The target was an XRE family transcriptional regulator from Micrococcales, possibly just one domain of the protein. Its site lay mostly on helices, with a little help from loops.

Target sequence: MDHINTKQISDKVASAIARNDRSLASVAEAVGIPKTTFNRKINGRTDFYMGELIAIAVALGVGLDEFVPDNVPMHVRAAA

The starting binder was a nanobody of 125 residues: QVQLVESGGGSVQAGGSLRLSCAASGQTSDIRIMGWFRQAPGKEREGVAALFIRISKAYYADSVKGRFTVSLDNAKNTVYLQMNSLKPEDTALYYCAAAIDINSNIYSEAAYDYWGQGTQVTVSA

Here is the predicted structure of the unmutated complex.
């Protein structure tokens, strides 16, 4: 039974990219993820690694908590 | 394999409100983003709003920010566009669209795989 919706992570990454008026390709390039790999991850076919999420947050200038699913407790969100 | 049907269009005086509906059927569980577009006579079709379904996060074009609101009724697989404080320049044919995969800007037509037939909104002075 999965209490954390990891598919929300890819949606939140895509949403943050859109909010920051960036292209998927430009973000993938900035963080060093191959374009095809990035597309698989952003579409939820494979998971992002934690290091990749951190790099994306840095590239966008957003907090890592932006990528935490909505059903995660507040204390985890604050540490991100 | 997704069908979209808009409804709720009509005529209203400036300052009025309308609520558009977009009912989705078929393989709706695959939809990532629902978008609203509009095309005024003689103009290019433009993105107005988008909703990331799974995270309930909505984005709006600057021209409608604060006046339009997108919402979702999961039980009916229906997305709404609440349009308040309508202006004559909001007169257009309004389309809903759905994206299965994300490969472009959410306000770009290229981001969306399925489209409705459109519903007319007319705002008179």
């Amino acid at each position: 039974m999965d209490h954390i919706n990891t598919k929300q992570i890819s949606d939140k990454v895509a949403s943050a990219i859109a909010r920051n008026d960036r292209s998927l390709a430009s973000v993938a390039e900035a963080v060093g993820i191959p374009k095809t790999t990035f597309n698989r991850k952003i579409n939820g076919r494979t998971d992002f690694y934690m290091g990749e999420l951190i790099a994306i947050a840095v590239a966008l200038g957003v907090g890592l908590d932006e990528f935490v699913p909505d059903n995660v407790p507040m204390h985890v969100r604050a540490a991100a | 394999q997704v069908q979209l049907v808009e409804s709720g269009g009509g005529s209203v005086q400036a300052g009025g409100s309308l609520r558009l509906s977009c009912a989705a059927s078929g393989q709706t569980s695959d939809i990532r983003i629902m978008g609203w577009f509009r095309q005024a006579p003689g103009k290019e079709r433009e993105g107005v709003a988008a909703l990331f379904i799974r995270i309930s996060k909505a984005y709006y074009a600057d021209s409608v920010k604060g006046r339009f609101t997108v919402s979702l009724d999961n039980a009916k697989n229906t997305v709404y566009l609440q349009m308040n404080s309508l202006k004559p320049e909001d007169t257009a044919l309004y389309y809903c669209a759905a994206a299965i995969d994300i490969n472009s800007n959410i306000y770009s037509e290229a981001a969306y795989d399925y489209w409705g037939q459109g519903t007319q909104v007319t705002v008179s002075a």

Numbering ran sequentially along each chain, without an antibody scheme. One target helix displayed charged K7, D11, K12 and R19 around small A14, S15 and A18, with L24, N39, I42, N43, R45 and D70 nearby. The binder met this surface with R32 from CDR1, residues 52 to 59 from CDR2, and residues 101 to 106 from CDR3.

All structures and outcomes here were computed, and none was tested by experiment. Each round altered the working design, the best so far, and its substitutions were carried forward only if the variant improved on it. Substituted residues were always the binder's, and the partners they touched the target's.

Round 1 made R32K, K57D and I102L. R32 had paired with target D11 and hydrogen-bonded to N43 and the I42 backbone, K57 had grazed S15, and I102 had packed on A14. The model judged the variant more likely to bind, and it became the working design. K32 kept the D11 and I42 links, D57 hydrogen-bonded to S15, and L102 also reached L24. An acid probably suited the neighborhood of target K12 and R19 better than lysine, though no substitution was tested alone.

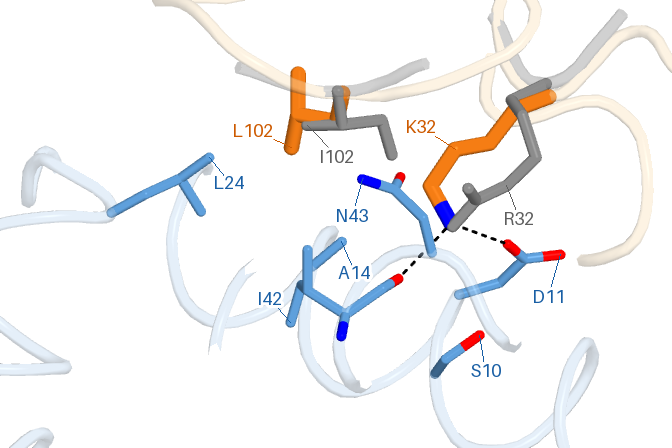
R32K and I102L near target D11, A14, L24, I42 and N43, with old side chains gray, new ones orange and target residues blue. Here and below, any dashes link polar atoms that lie close in one sampled model; the text follows the consensus of the predictions, so the two can differ.

Round 2 tried R54Y, Y59W and L102I. R54 had formed a salt bridge with target D11, Y59 had hydrogen-bonded to S15 and R19, and L102 had packed on A14 and L24. Binding became far less likely, by the model. Y54 scarcely reached D11, W59 packed only on A18, and I102 lost L24. With binder K32 also releasing D11, the loss of both salt bridges to that acid was a plausible cause.

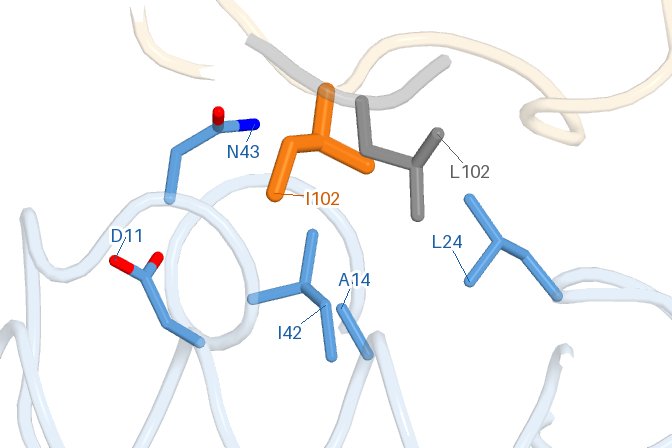
L102I beside target A14, L24 and N43.

Round 3 combined F52L, R54L and Y59A, replacing the ring on target A14, S15 and A18, the arginine on D11, and the tyrosine on S15 and R19. This variant was predicted to be far less likely to bind. It had no reliable docking position, perhaps because three large CDR2 contacts had been cut back at once.

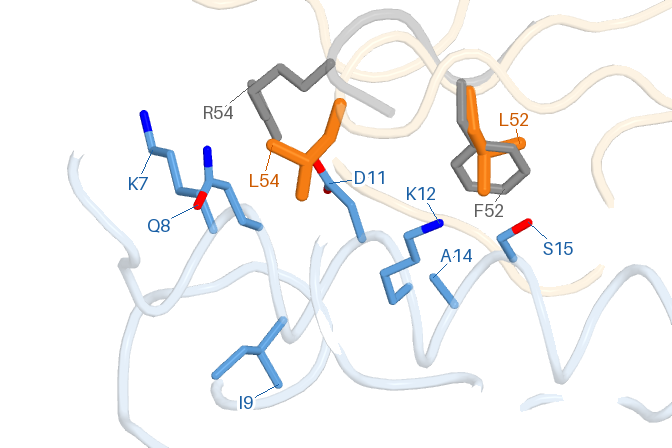
R54L and F52L overlaid on the earlier pose, near target K7, D11, A14 and S15.

Round 4 introduced I55V and Y59H. I55 had rested on target D11 and K12, and Y59 on S15 and R19. By the model, the result was more likely to bind, so both were carried forward. V55 added Q8, while H59 kept a hydrogen bond to S15 and packing on R19. The smaller side chains may have let CDR2 settle more comfortably, even though binder K32 lost its D11 and I42 links.

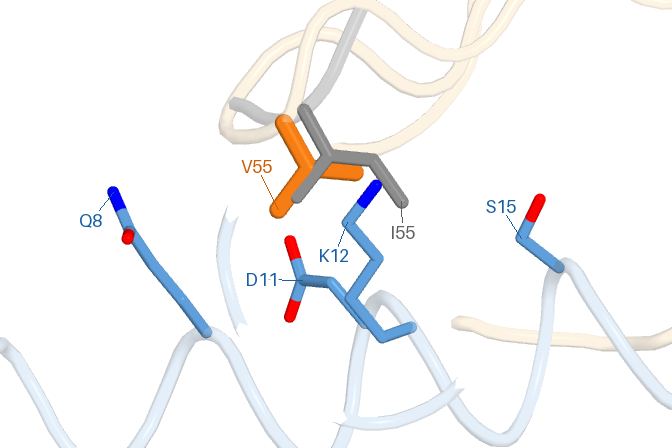
I55V among target Q8, D11 and K12.

Round 5 made F52D and S104T. F52 had covered target A14 and S15, while S104 had packed on I17, A18 and L24 and hydrogen-bonded to the backbone of R22 and L24. The predicted chance of binding fell sharply. The binder shifted, D52 found no lasting partner, and T104 moved toward K35, F38 and N39. Aspartate was probably a poor cover for an alanine surface, and threonine may have crowded the serine's niche.

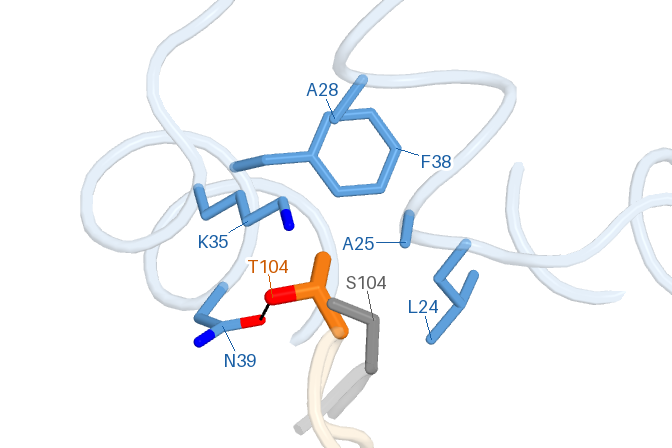
S104T with the old binder overlaid on the new pose, near target L24, K35, F38 and N39.

Round 6 tested D57P and D101W. D57 by then formed salt bridges with target K12 and R19 and a hydrogen bond to S15, whereas D101 only brushed N43. The model rated the pair much less likely to bind and could not place the binder with confidence. Proline could supply none of those polar links and may have distorted CDR2, though the bulky tryptophan could also have contributed.

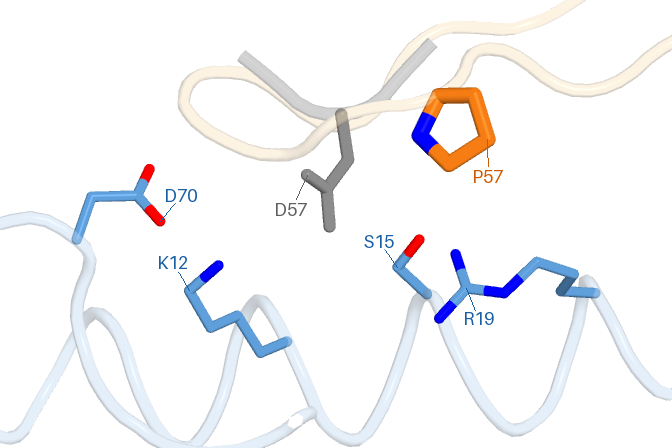
D57P near target K12, S15, R19 and D70.

Round 7 brought R54F, H59L and D101Y. R54 had paired with target D11, H59 had hydrogen-bonded to S15, and D101 had lain at the edge of N43. Binding was less likely in the model. F54 packed on K7 and D11, L59 on S15, A18 and R19, and Y101 on N43 and R45. This packing apparently did not repay the lost R54 salt bridge and the retreat of binder L102 from D11, A14 and I42.

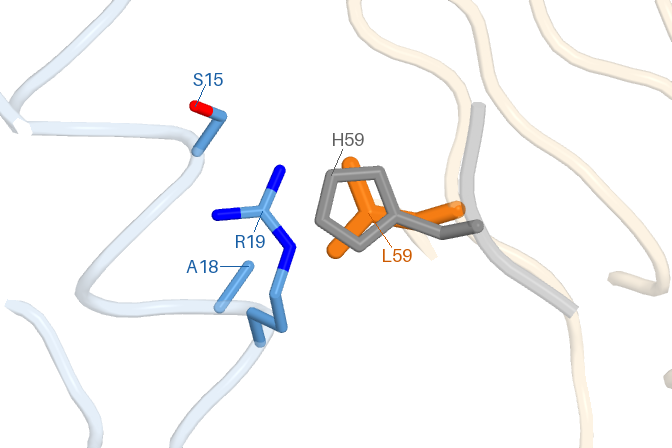
H59L against target S15, A18 and R19.

Round 8 paired H59F with N103L. H59 had held target S15 and R19, while N103 had only skimmed A14 and L24. The model found the variant about as likely to bind, and the working design stayed. F59 packed on S15, A18 and R19, and L103 remained peripheral. The hydrogen bond from position 59 thus seemed dispensable when a similar-sized ring took over, although renewed links from binder K32 to D11 and I42 may have compensated.

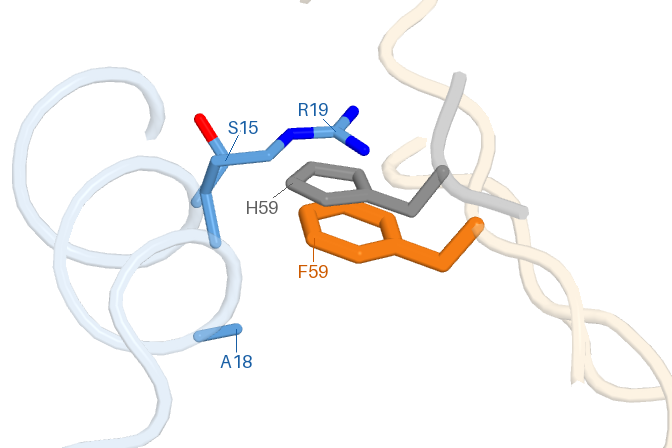
H59F against target S15, A18 and R19.

Round 9 applied F52S and D57N to the ring over target A14 and S15 and the acid between K12 and R19. The design came out far less likely to bind, by the model, with no dependable pose. Asparagine kept the shape of aspartate without its charge, and serine gave up most of the ring's surface, so either could have been responsible.

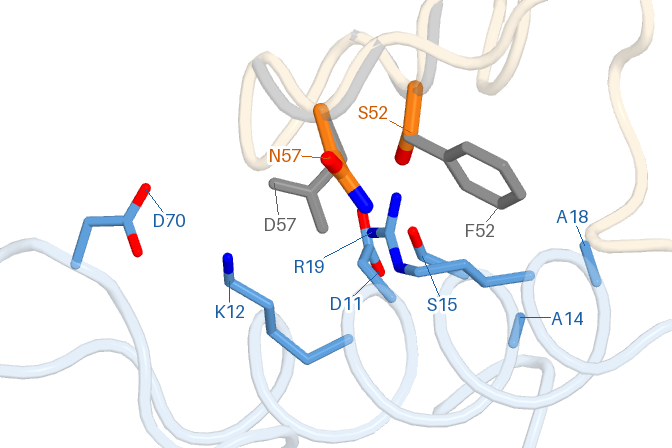
D57N and F52S overlaid on the earlier pose, near target K12, A14, S15 and R19.

Round 10 made F52W, L102D and S104N. F52 had lain on target A14 and S15, L102 on S10, D11, A14 and I42, and S104 against I17, A18 and L24. Modelled binding became much less likely. In a shifted pose, W52 spread from D11 to A18, but D102 kept only its backbone bond to N43 and N104 lost steady contact. A larger ring evidently could not offset the loss of CDR3 packing, and may itself have displaced the binder.

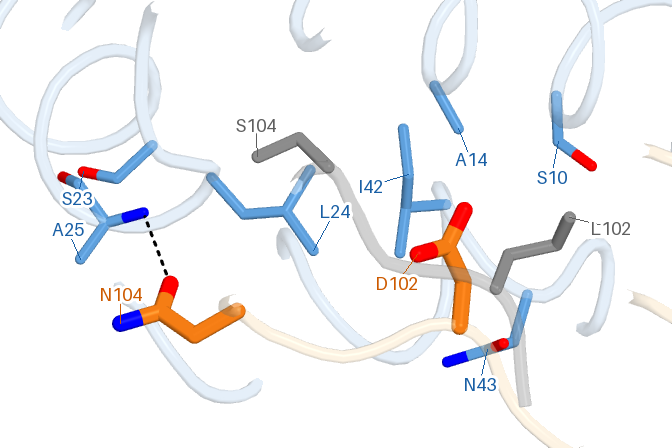
L102D and S104N near target A14, L24, I42 and N43.

Round 11 combined F52S and R54Y, changing the cover on target A14 and S15 and the partner of D11. The model considered binding far less likely and settled on no trustworthy arrangement. Presumably nonpolar packing and charge pairing were weakened together on the same helix.

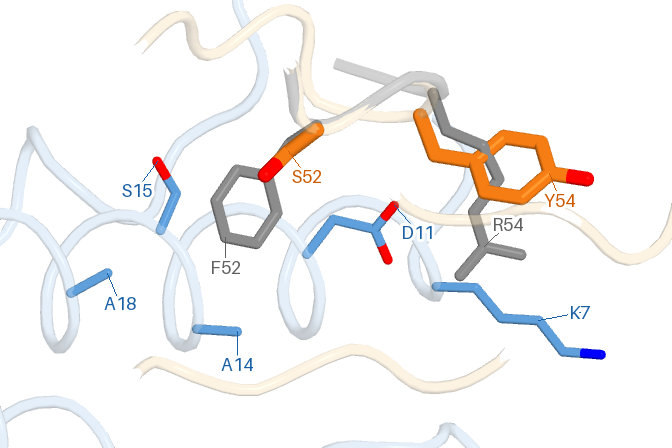
R54Y and F52S overlaid on the earlier pose, near target D11, A14 and S15.

Round 12 tried R54W and S104M. R54 had bridged to target D11, and S104 had been tucked against the backbone of R22 and L24. The predicted likelihood of binding dropped steeply, and the placement was uncertain. Tryptophan had no charge to offer the acid, and methionine was probably too long for a space that suited a small hydroxyl.

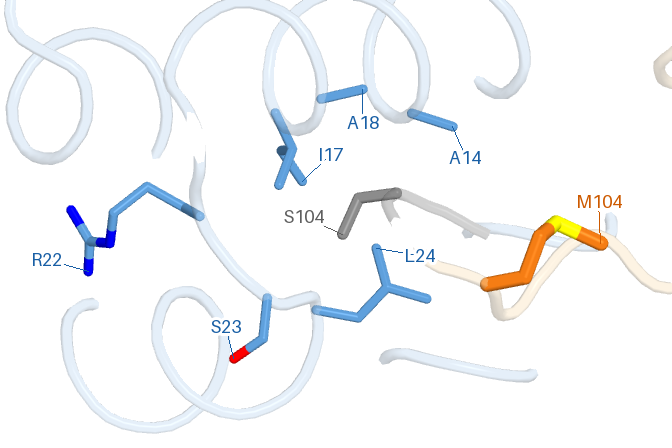
S104M overlaid on the earlier pose, near target I17, A18, R22 and L24.

Round 13 introduced M34I and I106L. M34 had made no lasting contact with the target, and I106 had packed on A18. The variant was more likely to bind, by the model, and became the working design. I34 still lay off the interface and L106 still met A18, so their own contacts did not explain the gain. The effect may have been indirect, since binder K32 recovered its D11 and I42 links and F52 extended onto D11.

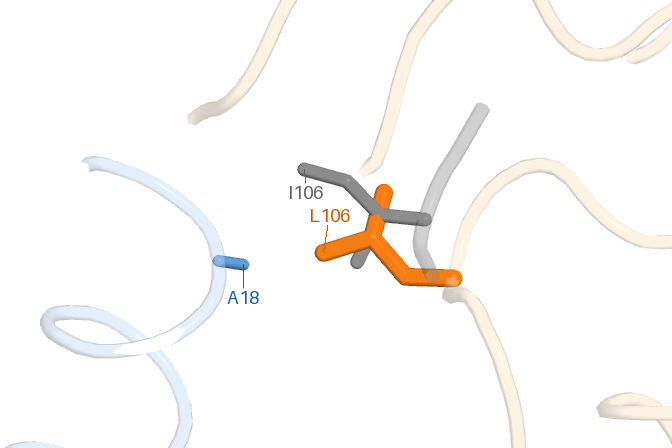
I106L beside target A18.

Round 14 tested F52T and R54W. F52 had spanned target D11, A14 and S15, and R54 had paired with D11 while lying against K7. The model made binding far less likely and gave no convincing pose. Removing the positive charge beside K7 might have eased repulsion, but any such benefit seemed outweighed by losing the salt bridge and the phenyl ring.

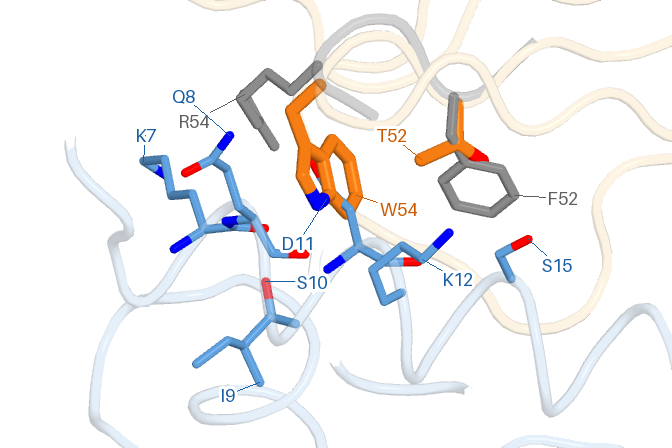
R54W and F52T overlaid on the earlier pose, near target K7, D11 and S15.

Round 15 made F52N and V55Y. F52 had covered target D11, A14 and S15, next to V55 on Q8, D11 and K12. These left the binder much less likely to bind in the prediction. The pose moved, N52 had no steady partner, and Y55 landed on A14, S15 and A18. The tyrosine appeared to take over the vacated patch, pulling the binder out of register and costing K32 its salt bridge.

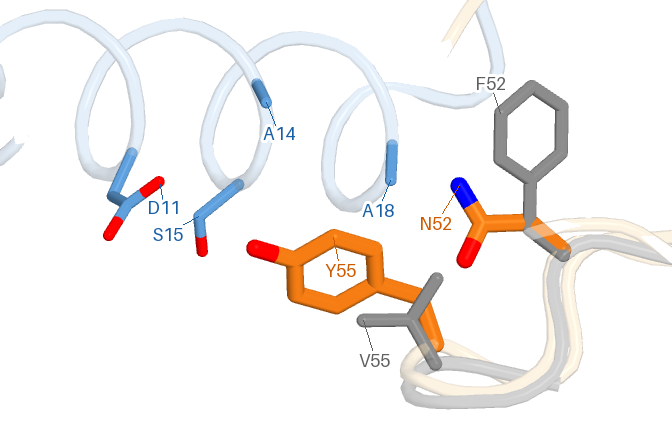
V55Y and F52N with the old binder overlaid on the new pose, near target D11, A14, S15 and A18.

Round 16 paired H59S with L102D. H59 had packed on target S15, A18 and R19, and L102 on L24. By the model, binding was far less likely, and no pose could be trusted. Serine was probably too small to replace the ring, while aspartate brought a charge to a nonpolar patch.

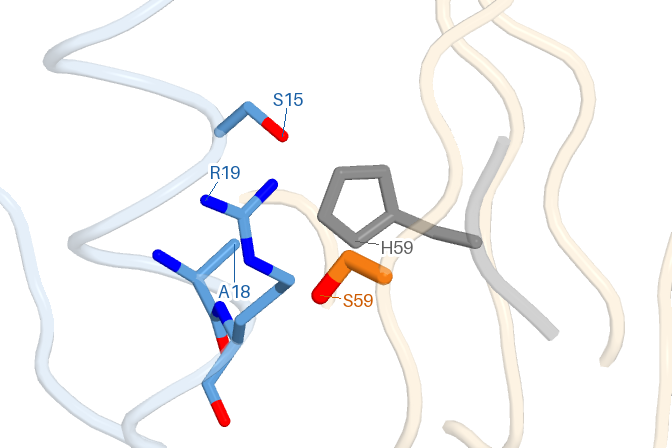
H59S near target S15, A18 and R19.

Round 17 brought H59M and N103W. H59 had hydrogen-bonded to target S15, and N103, in this working design, to N39 and N43. The model ranked the variant as less likely to bind. M59 packed on S15 and A18 but missed R19, and W103 merely leaned on N39. Trading polar links and a flat ring for this packing seemed a poor exchange.

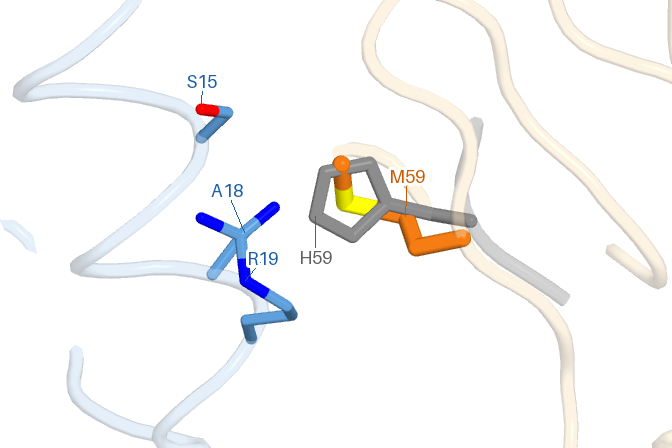
H59M near target S15, A18 and R19.

Round 18 combined F52R, V55T and N103K. The old residues had touched target D11, A14 and S15; Q8, D11 and K12; and N39 and N43, respectively. Binding looked far less likely to the model, which found no firm placement. All three substitutions added polarity or charge, and arginine seemed especially ill suited to the surface around A14.

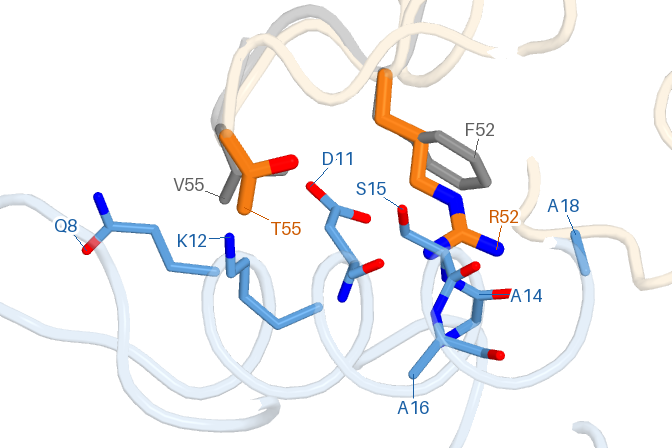
V55T and F52R overlaid on the earlier pose, near target Q8, D11, K12, A14 and S15.

Round 19 tested L102V and N103A. L102 had packed on target L24, and N103 had hydrogen-bonded to N39 and N43. The outcome was a design less likely to bind, by the model. V102 touched A14, L24 and I42, but A103 hardly reached L24. The wider packing probably failed to make up for the missing asparagine hydrogen bonds.

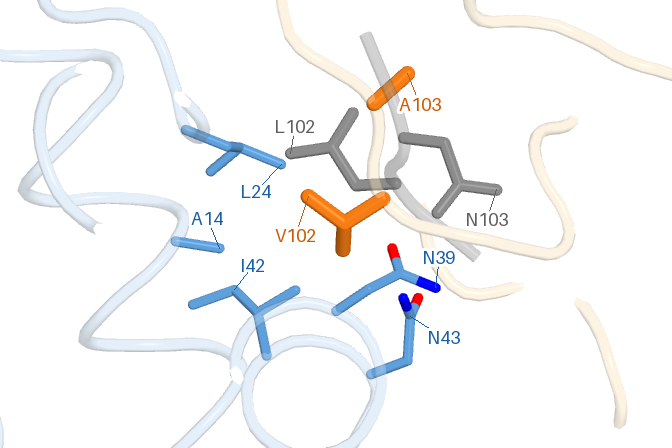
L102V and N103A near target A14, L24, N39, I42 and N43.

The best design overall came from round 13 and carried R32K, M34I, I55V, K57D, Y59H, I102L and I106L. By the model, it was far more likely to bind than the start, and its interface was predicted with confidence.

Final sequence: QVQLVESGGGSVQAGGSLRLSCAASGQTSDIKIIGWFRQAPGKEREGVAALFIRVSDAHYADSVKGRFTVSLDNAKNTVYLQMNSLKPEDTALYYCAAAIDLNSNLYSEAAYDYWGQGTQVTVSA

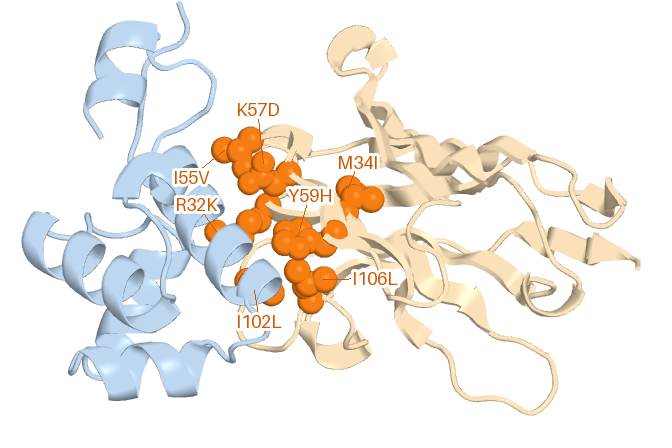
The whole final complex, with the target pale blue, the binder pale orange and side chains that differ from the start as orange spheres.

Because substitutions always came in groups, the lessons for single positions remained inferences. The predictions favored a binder that gripped the target helix with both charge and shape. Binder K32 and R54 supplied positive charges for target D11, and D57 a negative one beside K12 and S15. F52 covered A14 and S15, and every variant replacing it fared far worse. Position 55 suited a compact nonpolar residue, and position 59 a modest ring, histidine or phenylalanine, over S15, A18 and R19.

In CDR3, the predictions favored leucines at 102 and 106 against target L24 and A18, a small serine at 104, and D101 beside R45. N103 usefully reached N39 and N43, although leucine had been tolerated there before those bonds appeared. The changes to avoid were uncharged residues at 54 or 57, an acid at 102, extra bulk at 55, 101 or 104, and very small or very large side chains at 59.